Client: How does a nanobody grip a site that mixes charged side chains, hydrophobic patches and exposed backbone? My target is a predicted SnoaL-like aldol condensation-catalyzing enzyme from Glycomyces.

Target sequence: MTTDKKQIIRTALAELFGSGGTDALEPYLKDDFTDRGPGIVASGKDEWLEAVRRIPAADMKIEIRLLLEDGDHVTMLSRRWLPWAGHWIAAADVWRFEGDRIAEHVEVFQPIPEDAAAPVPHSLMP

Starting nanobody: QVQLQESGGGLVQSGGSLRLSCAASRNNFEPGFMGWYRQAPGNQRELVASILSNGGTKYVDSVKGRFTISRDIAENTVYLQMNSLNPEDTAVYYCKGAFWNRDTLSEYWGKGTQVTVSS

Structure prediction before any mutation:
């Protein structure tokens, strides 16, 4: 049975931005799941779950520009609205699966400059 | 644009049942998250129950075993079956939906429906 990794991610994002919940994602995280990024740095599933509760994710918005699966990896390019910052960011996220479970997530982002209303770089446009 | 319309509220005696409905207007969007929130006077709005596109459901502890969320995909409608109601369930109940418009997640709220549970 082939795992639909992209659908796992989309379902998790809808819950996270809909209510701030993580129930859809939690069964898919390995116990030693790691997260590395500007917002969250976590070693272990429980540390990550605690950290994400402090983010007001239900007030954020997301526009996916690219969601690709290749082997064990899912890569996302997106725009996200950060209500506390009052601006959009361009973000890249990579999830690495081991079997049906997520072992690692890496995120980088940059603010989208206000005076450059152009869309994110071409590689983030669909 | 999606419009959400709640119905099924009303006055019921303690121990009774009500079924709330949340109908989404016809649209091309994919539902990702649908949830019921409630707000009693003087309190913050709280999540009561939610259902995801994968069928996963979540309930606040105070309603587990008494409330059931479900959906009818063909009718674009989400239901909240509320059994064994008690006066502490009295609140305005709001439907919230998060829908994928292609790759953008957009959120909508209903106007609310009153549920009053008398002792």
């Amino acid at each position: 049975m082939t795992t639909d990794k992209k659908q796992i991610i989309r379902t998790a994002l809808a819950e996270l931005f809909g209510s701030g919940g993580t129930d859809a994602l939690e069964p898919y995280l390995k116990d030693d799941f790691t997260d590395r990024g500007p917002g969250i740095v976590a070693s272990g599933k429980d540390e990550w779950l605690e950290a994400v509760r402090r983010i007001p994710a239900a007030d954020m918005k997301i526009e996916i520009r690219l969601l690709l699966e290749d082997g064990d990896h899912v890569t996302m390019l997106s725009r996200r609205w950060l209500p506390w910052a009052g601006h959009w960011i361009a973000a890249a996220d990579v999830w690495r699966f081991e079997g049906d479970r997520i072992a690692e997530h890496v995120e980088v982002f940059q603010p989208i400059p206000e005076d450059a209303a152009a869309p994110v770089p071409h590689s983030l446009m669909p | 644009q999606v419009q959400l319309q709640e119905s099924g509220g009303g006055l019921v005696q303690s121990g009774g049942s009500l079924r709330l409905s949340c109908a989404a207007s016809r649209n091309n969007f994919e539902p990702g998250f649908m949830g019921w929130y409630r707000q009693a006077p003087g309190n913050q709005r709280e999540l009561v129950a939610s259902i995801l596109s994968n069928g996963g459901t979540k309930y606040v502890d105070s309603v587990k075993g008494r409330f059931t969320i479900s959906r009818d995909i063909a009718e674009n409608t989400v239901y909240l079956q509320m059994n064994s109601l008690n006066p502490e369930d009295t609140a305005v109940y709001y439907c919230k939906g998060a829908f994928w418009n292609r790759d953008t997640l957009s959120e909508y709220w209903g106007k609310g429906t009153q549920v009053t549970v008398s002792s």

Consultant: The structures are computed, and every verdict on binding is a prediction drawn from them, not a measurement. Numbering runs sequentially along each chain, without an antibody scheme. The site centres on a target helix running through Arg10, Ala14 and Gly18, flanked by a loop carrying Asp23 and a strand carrying Ile64.

Client: What about the nanobody changes Lys58→Arg in CDR2 and Glu107→Leu in CDR3?

Consultant: Lys58 only grazes target Glu15, Gly21 and Asp23, as Glu107 does target Phe17, Gly18 and Ala58. The variant is expected to be a stronger binder and becomes the baseline. Arg58 forms a salt bridge with Asp23, and Leu107 rests against Phe17. Either charge pairing or hydrophobic contact could explain the gain.

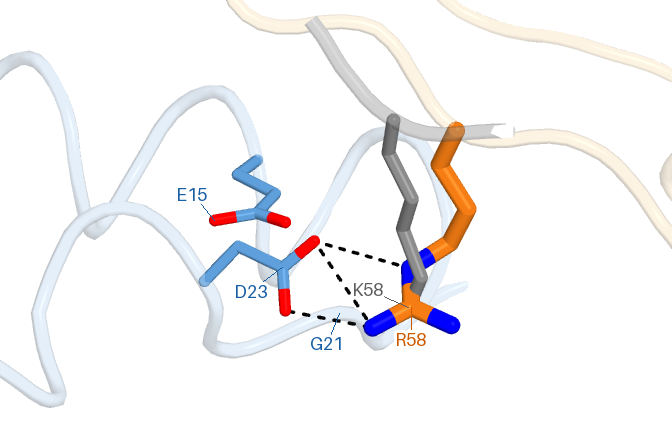
Lys58→Arg beside target Glu15, Gly21 and Asp23, with the old side chain gray, the new one orange and target residues blue. Here and below, any dashes link polar atoms that lie close in one sampled model; the text goes by what most predictions agree on, which may be fewer bonds.

Client: And Asn28→Thr in CDR1?

Consultant: Asn28 has no lasting contact with the target. Predicted binding is about the same, so the baseline stays. Threonine makes no steady contact either, which probably explains the indifference.

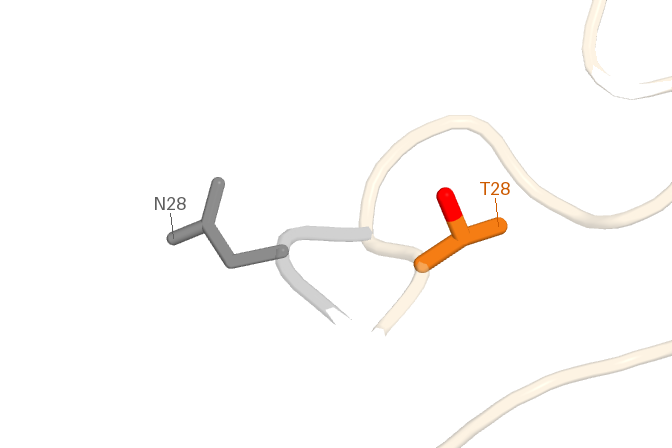
Asn28→Thr, with the old binder laid onto the new pose and no target residue close enough to draw.

Client: What does Thr104→Asn do in CDR3?

Consultant: Thr104 hydrogen-bonds to the backbone of target Ile64. A stronger binder is expected, and the change is kept. Asn104 merely brushes Ile64, so the contacts do not explain the gain.

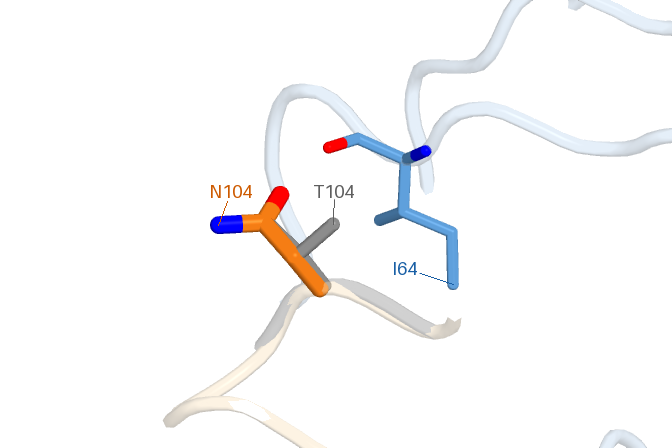
Thr104→Asn beside target Ile64.

Client: How about Leu107→Thr?

Consultant: Leu107 lies against target Phe17. Expected binding is essentially unchanged, and leucine stays. Threonine hardly reaches Phe17, but binder Leu105 now meets that ring, perhaps compensating.

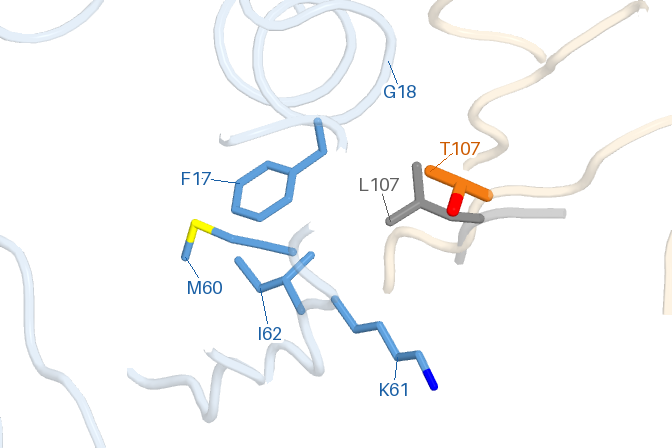
Leu107→Thr near target Phe17, Gly18 and Met60.

Client: Suppose Leu52→Tyr comes with Leu105→Val?

Consultant: Leu52 in CDR2 contacts target Glu15, while Leu105 in CDR3 covers target Leu13 and Ala14. This variant is expected to be a much weaker binder and is dropped. It has no reliable pose from which to read contacts. Tyrosine may crowd the helix, or valine may fall short of it.

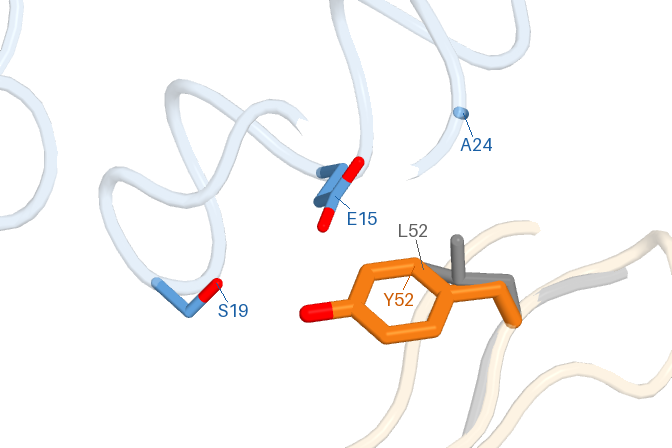
Leu52→Tyr near target Glu15, Ser19 and Ala24, with the variant laid onto the baseline pose.

Client: What happens with Phe33→Gly in CDR1?

Consultant: Phe33 spreads over target Ala14, Gly18 and Ser19. The prediction is a weaker binder, so phenylalanine remains. Glycine holds none of those contacts. Such small target residues probably leave a shallow surface that a broad ring covers well.

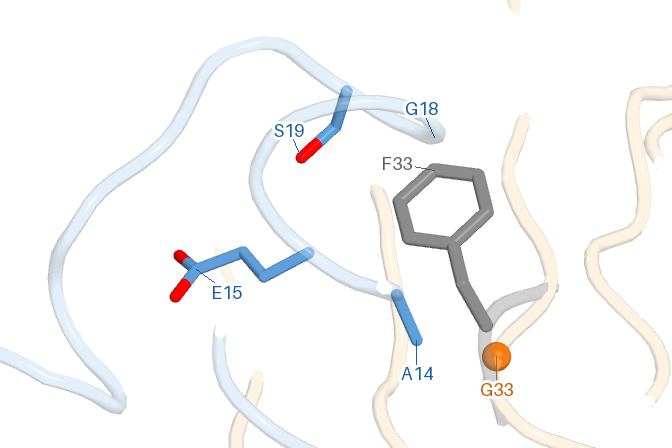
Phe33→Gly opposite target Ala14, Glu15, Gly18 and Ser19.

Client: And Leu52→Arg, Lys96→Leu and Ala98→Pro together?

Consultant: Leu52 meets target Glu15. In CDR3, Lys96 hydrogen-bonds to the backbone of target Phe17, Gly18 and Ala58, and Ala98 touches target Ala14. A far weaker binder is expected, leaving the baseline in place. No dependable pose emerges. Leucine's side chain cannot donate lysine's hydrogen bonds, and proline could distort the loop, but no single change can be blamed.

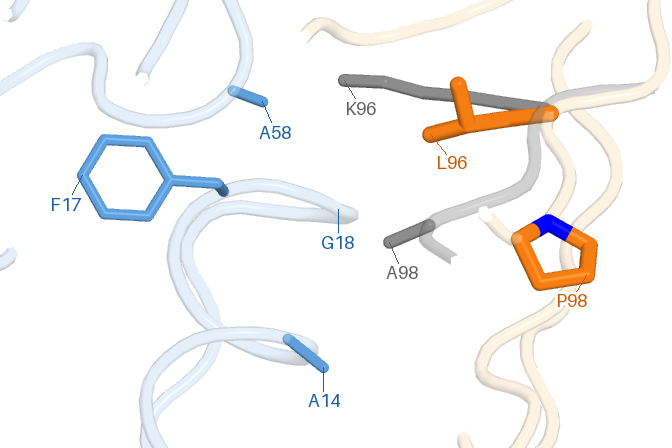
Lys96→Leu and Ala98→Pro near target Ala14, Phe17, Gly18 and Ala58, with the variant laid onto the baseline pose.

Client: What about Leu105→Phe?

Consultant: Leu105 sits against target Leu13 and Ala14. The variant is expected to be a weaker binder and is set aside. The ring keeps both contacts and also reaches target Phe17, Ile62 and Ile64, so contacts alone do not explain the loss. Its bulk may strain the fit.

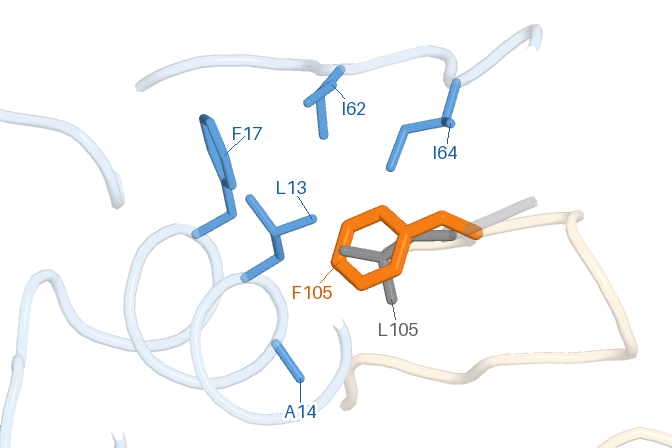
Leu105→Phe among target Leu13, Ala14, Phe17, Ile62 and Ile64.

Client: How do Ser53→Asp, Lys96→Arg and Arg102→Leu fare?

Consultant: Ser53 skims target Thr11, Lys96 bonds to the backbone of target Phe17, Gly18 and Ala58, and Arg102 uses its own backbone to bond to target Arg10. Together the changes are expected to give a stronger binder, and all three join the baseline. Asp53 hydrogen-bonds to target Gln7 and Thr11, while Arg96 and Leu102 preserve the earlier hydrogen bonds. The new polar contacts may help, as may removing a positive charge near Arg10, but their shares are unknown.

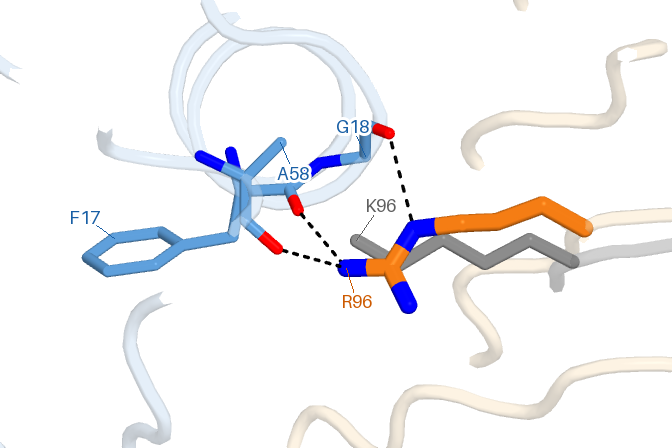
Lys96→Arg beside target Phe17, Gly18 and Ala58.

Client: What of Leu107→Lys?

Consultant: Leu107 still leans on target Phe17. Here a much weaker binder is predicted, so leucine is retained. Lysine bonds to the backbone of target Phe17, Ala58 and Met60, but binder Phe33, Tyr37 and Leu47 lose contacts with target Ala14, Gly18 and Ser19, respectively. A second positive charge at the backbone already held by binder Arg96 may unsettle this region.

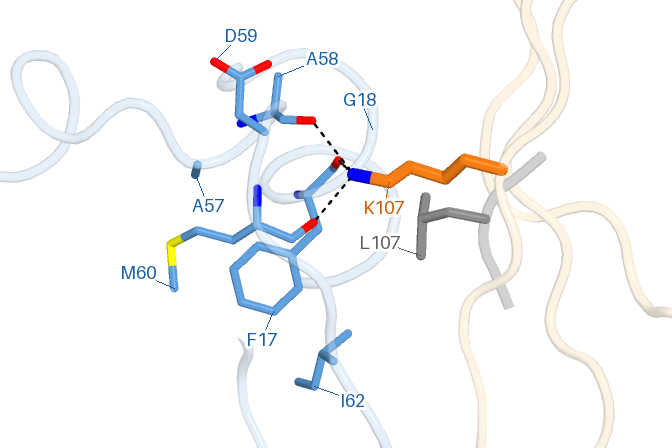
Leu107→Lys near target Phe17, Gly18, Ala58 and Met60.

Client: And Gly32→Ser, Phe33→Tyr and Leu52→Asn?

Consultant: Gly32 scarcely meets target Ala14, Phe33 covers target Ala14, Gly18 and Ser19, and Leu52 contacts target Thr11, Glu15 and Ala24. This combination is expected to be a weaker binder and is not kept. Ser32 makes only glancing contacts, and Tyr33 retains the ring's partners while adding Glu15. Asn52 just grazes Ala24, so lost leucine packing is a plausible cause, though not an isolated one.

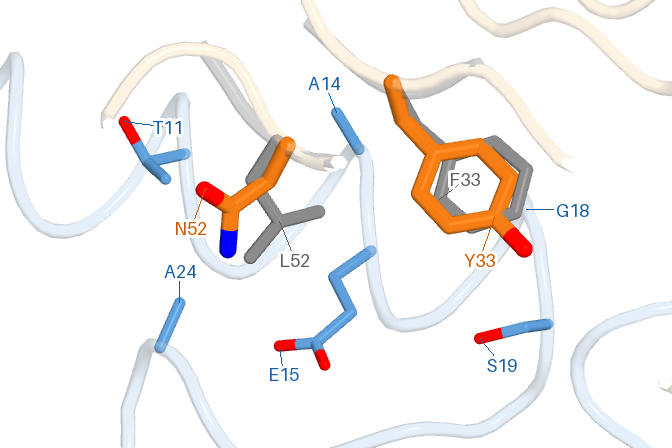
Phe33→Tyr and Leu52→Asn near target Thr11, Ala14, Glu15 and Ala24.

Client: What follows from Phe33→Met, Arg58→Asn and Asp103→Asn?

Consultant: Phe33 covers the same patch, and Arg58 pairs with target Asp23. Asp103 forms salt bridges with target Lys6 and Arg10 and touches target Leu67. The expectation is a weaker binder, and the baseline holds. Methionine keeps the ring's partners, but Asn58 hardly reaches Asp23, and Asn103 offers hydrogen bonds in place of salt bridges. Losing charge pairs on both flanks likely contributes.

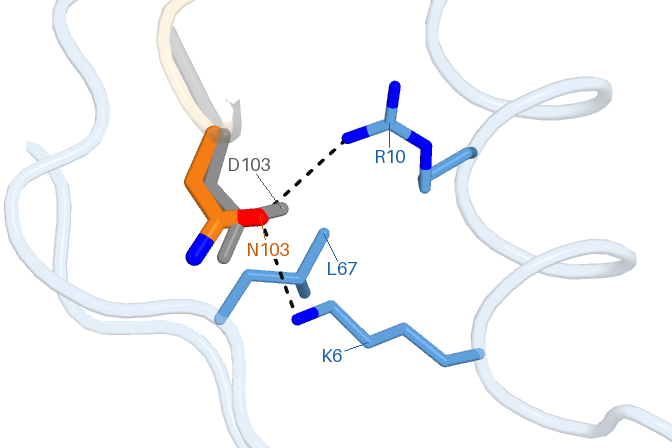
Asp103→Asn beside target Lys6, Arg10 and Leu67.

Client: How about Arg96→Tyr with Leu102→Phe?

Consultant: Arg96 bonds to the backbone of target Phe17, Gly18 and Ala58, and the backbone of Leu102 to target Arg10. The pair is expected to make a far weaker binder and is discarded. Phe102 keeps its bond, whereas Tyr96 touches Gly18 but bonds only to Phe17. A hydroxyl probably cannot replace a positive group that serves several carbonyls around a helix end, although Phe102 may also contribute.

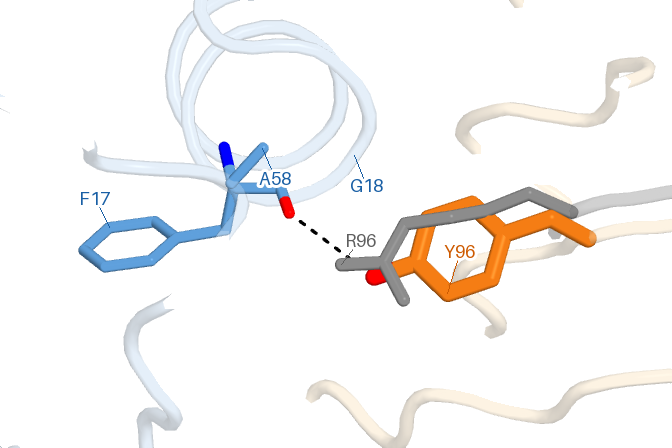
Arg96→Tyr beside target Phe17, Gly18 and Ala58.

Client: And Phe33→Trp, Asn54→Leu and Arg96→Trp?

Consultant: Phe33 and Arg96 both engage the target around Gly18, while Asn54 lightly touches target Thr11 and Ala24. A much weaker binder is expected, so none is adopted. The pose is too uncertain to interpret, but two tryptophans may overcrowd that spot, and arginine's charge is gone.

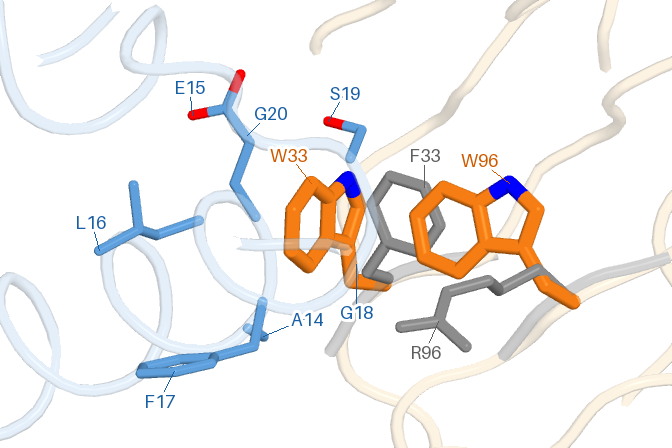
Phe33→Trp and Arg96→Trp near target Ala14, Phe17, Gly18 and Ser19, with the variant laid onto the baseline pose.

Client: What about Asn54→Val with Arg58→Val?

Consultant: Asn54 skirts target Thr11 and Ala24, and Arg58 makes the salt bridge to target Asp23. This variant is expected to be a weaker binder, so the baseline stands. Val58 touches Asp23 without pairing its charge, and binder Asp53 loses its hydrogen bonds to target Gln7 and Thr11. Both losses could matter.

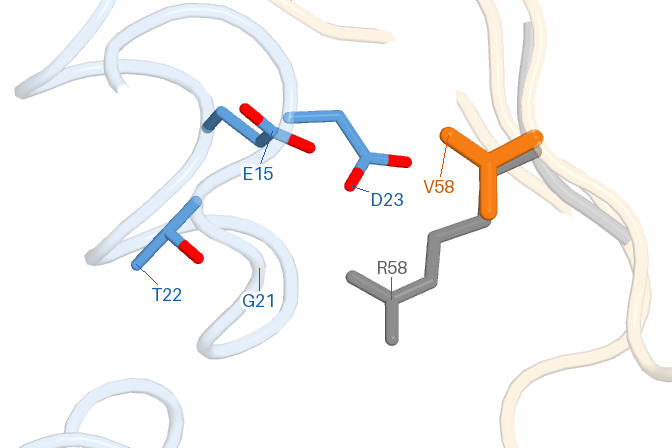
Arg58→Val near target Glu15, Gly21, Thr22 and Asp23.

Client: Which design comes out best overall?

Consultant: The one carrying Ser53→Asp, Lys58→Arg, Lys96→Arg, Arg102→Leu, Thr104→Asn and Glu107→Leu. It is expected to be a far stronger binder than the starting nanobody, and its interface is modelled with confidence.

Final sequence: QVQLQESGGGLVQSGGSLRLSCAASRNNFEPGFMGWYRQAPGNQRELVASILDNGGTRYVDSVKGRFTISRDIAENTVYLQMNSLNPEDTAVYYCRGAFWNLDNLSLYWGKGTQVTVSS

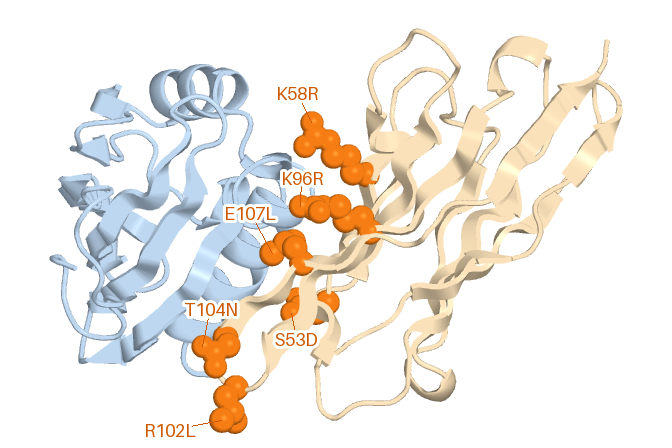
The whole final complex, with the target pale blue, the binder pale orange and side chains that differ from the start as orange spheres.

Client: So what does this target want from a binder?

Consultant: The predictions favor a hydrophobic centre with polar anchors around it. Binder Phe33 covers the small residues around target Gly18, Leu52 lies alongside, and Trp100 and Leu105 meet the patch at target Leu13. Binder position 96 suits a positive hydrogen-bond donor, arginine or lysine, facing exposed backbone, while position 107 accepts uncharged leucine or threonine.

At the edges, the predictions favor binder Arg58 opposite target Asp23, Asp103 opposite target Lys6 and Arg10, and Asp53 opposite target Gln7 and Thr11. These preferences, like those at 52 and 96, rest on combined changes. Binder Asn104 is favored on its own, for no evident reason.

The things to avoid in the binder are glycine at 33, phenylalanine at 105 and lysine at 107, along with combinations that remove the salt bridges or put leucine or an aromatic ring at 96. A side chain that touches more of this target does not necessarily give a stronger predicted binder.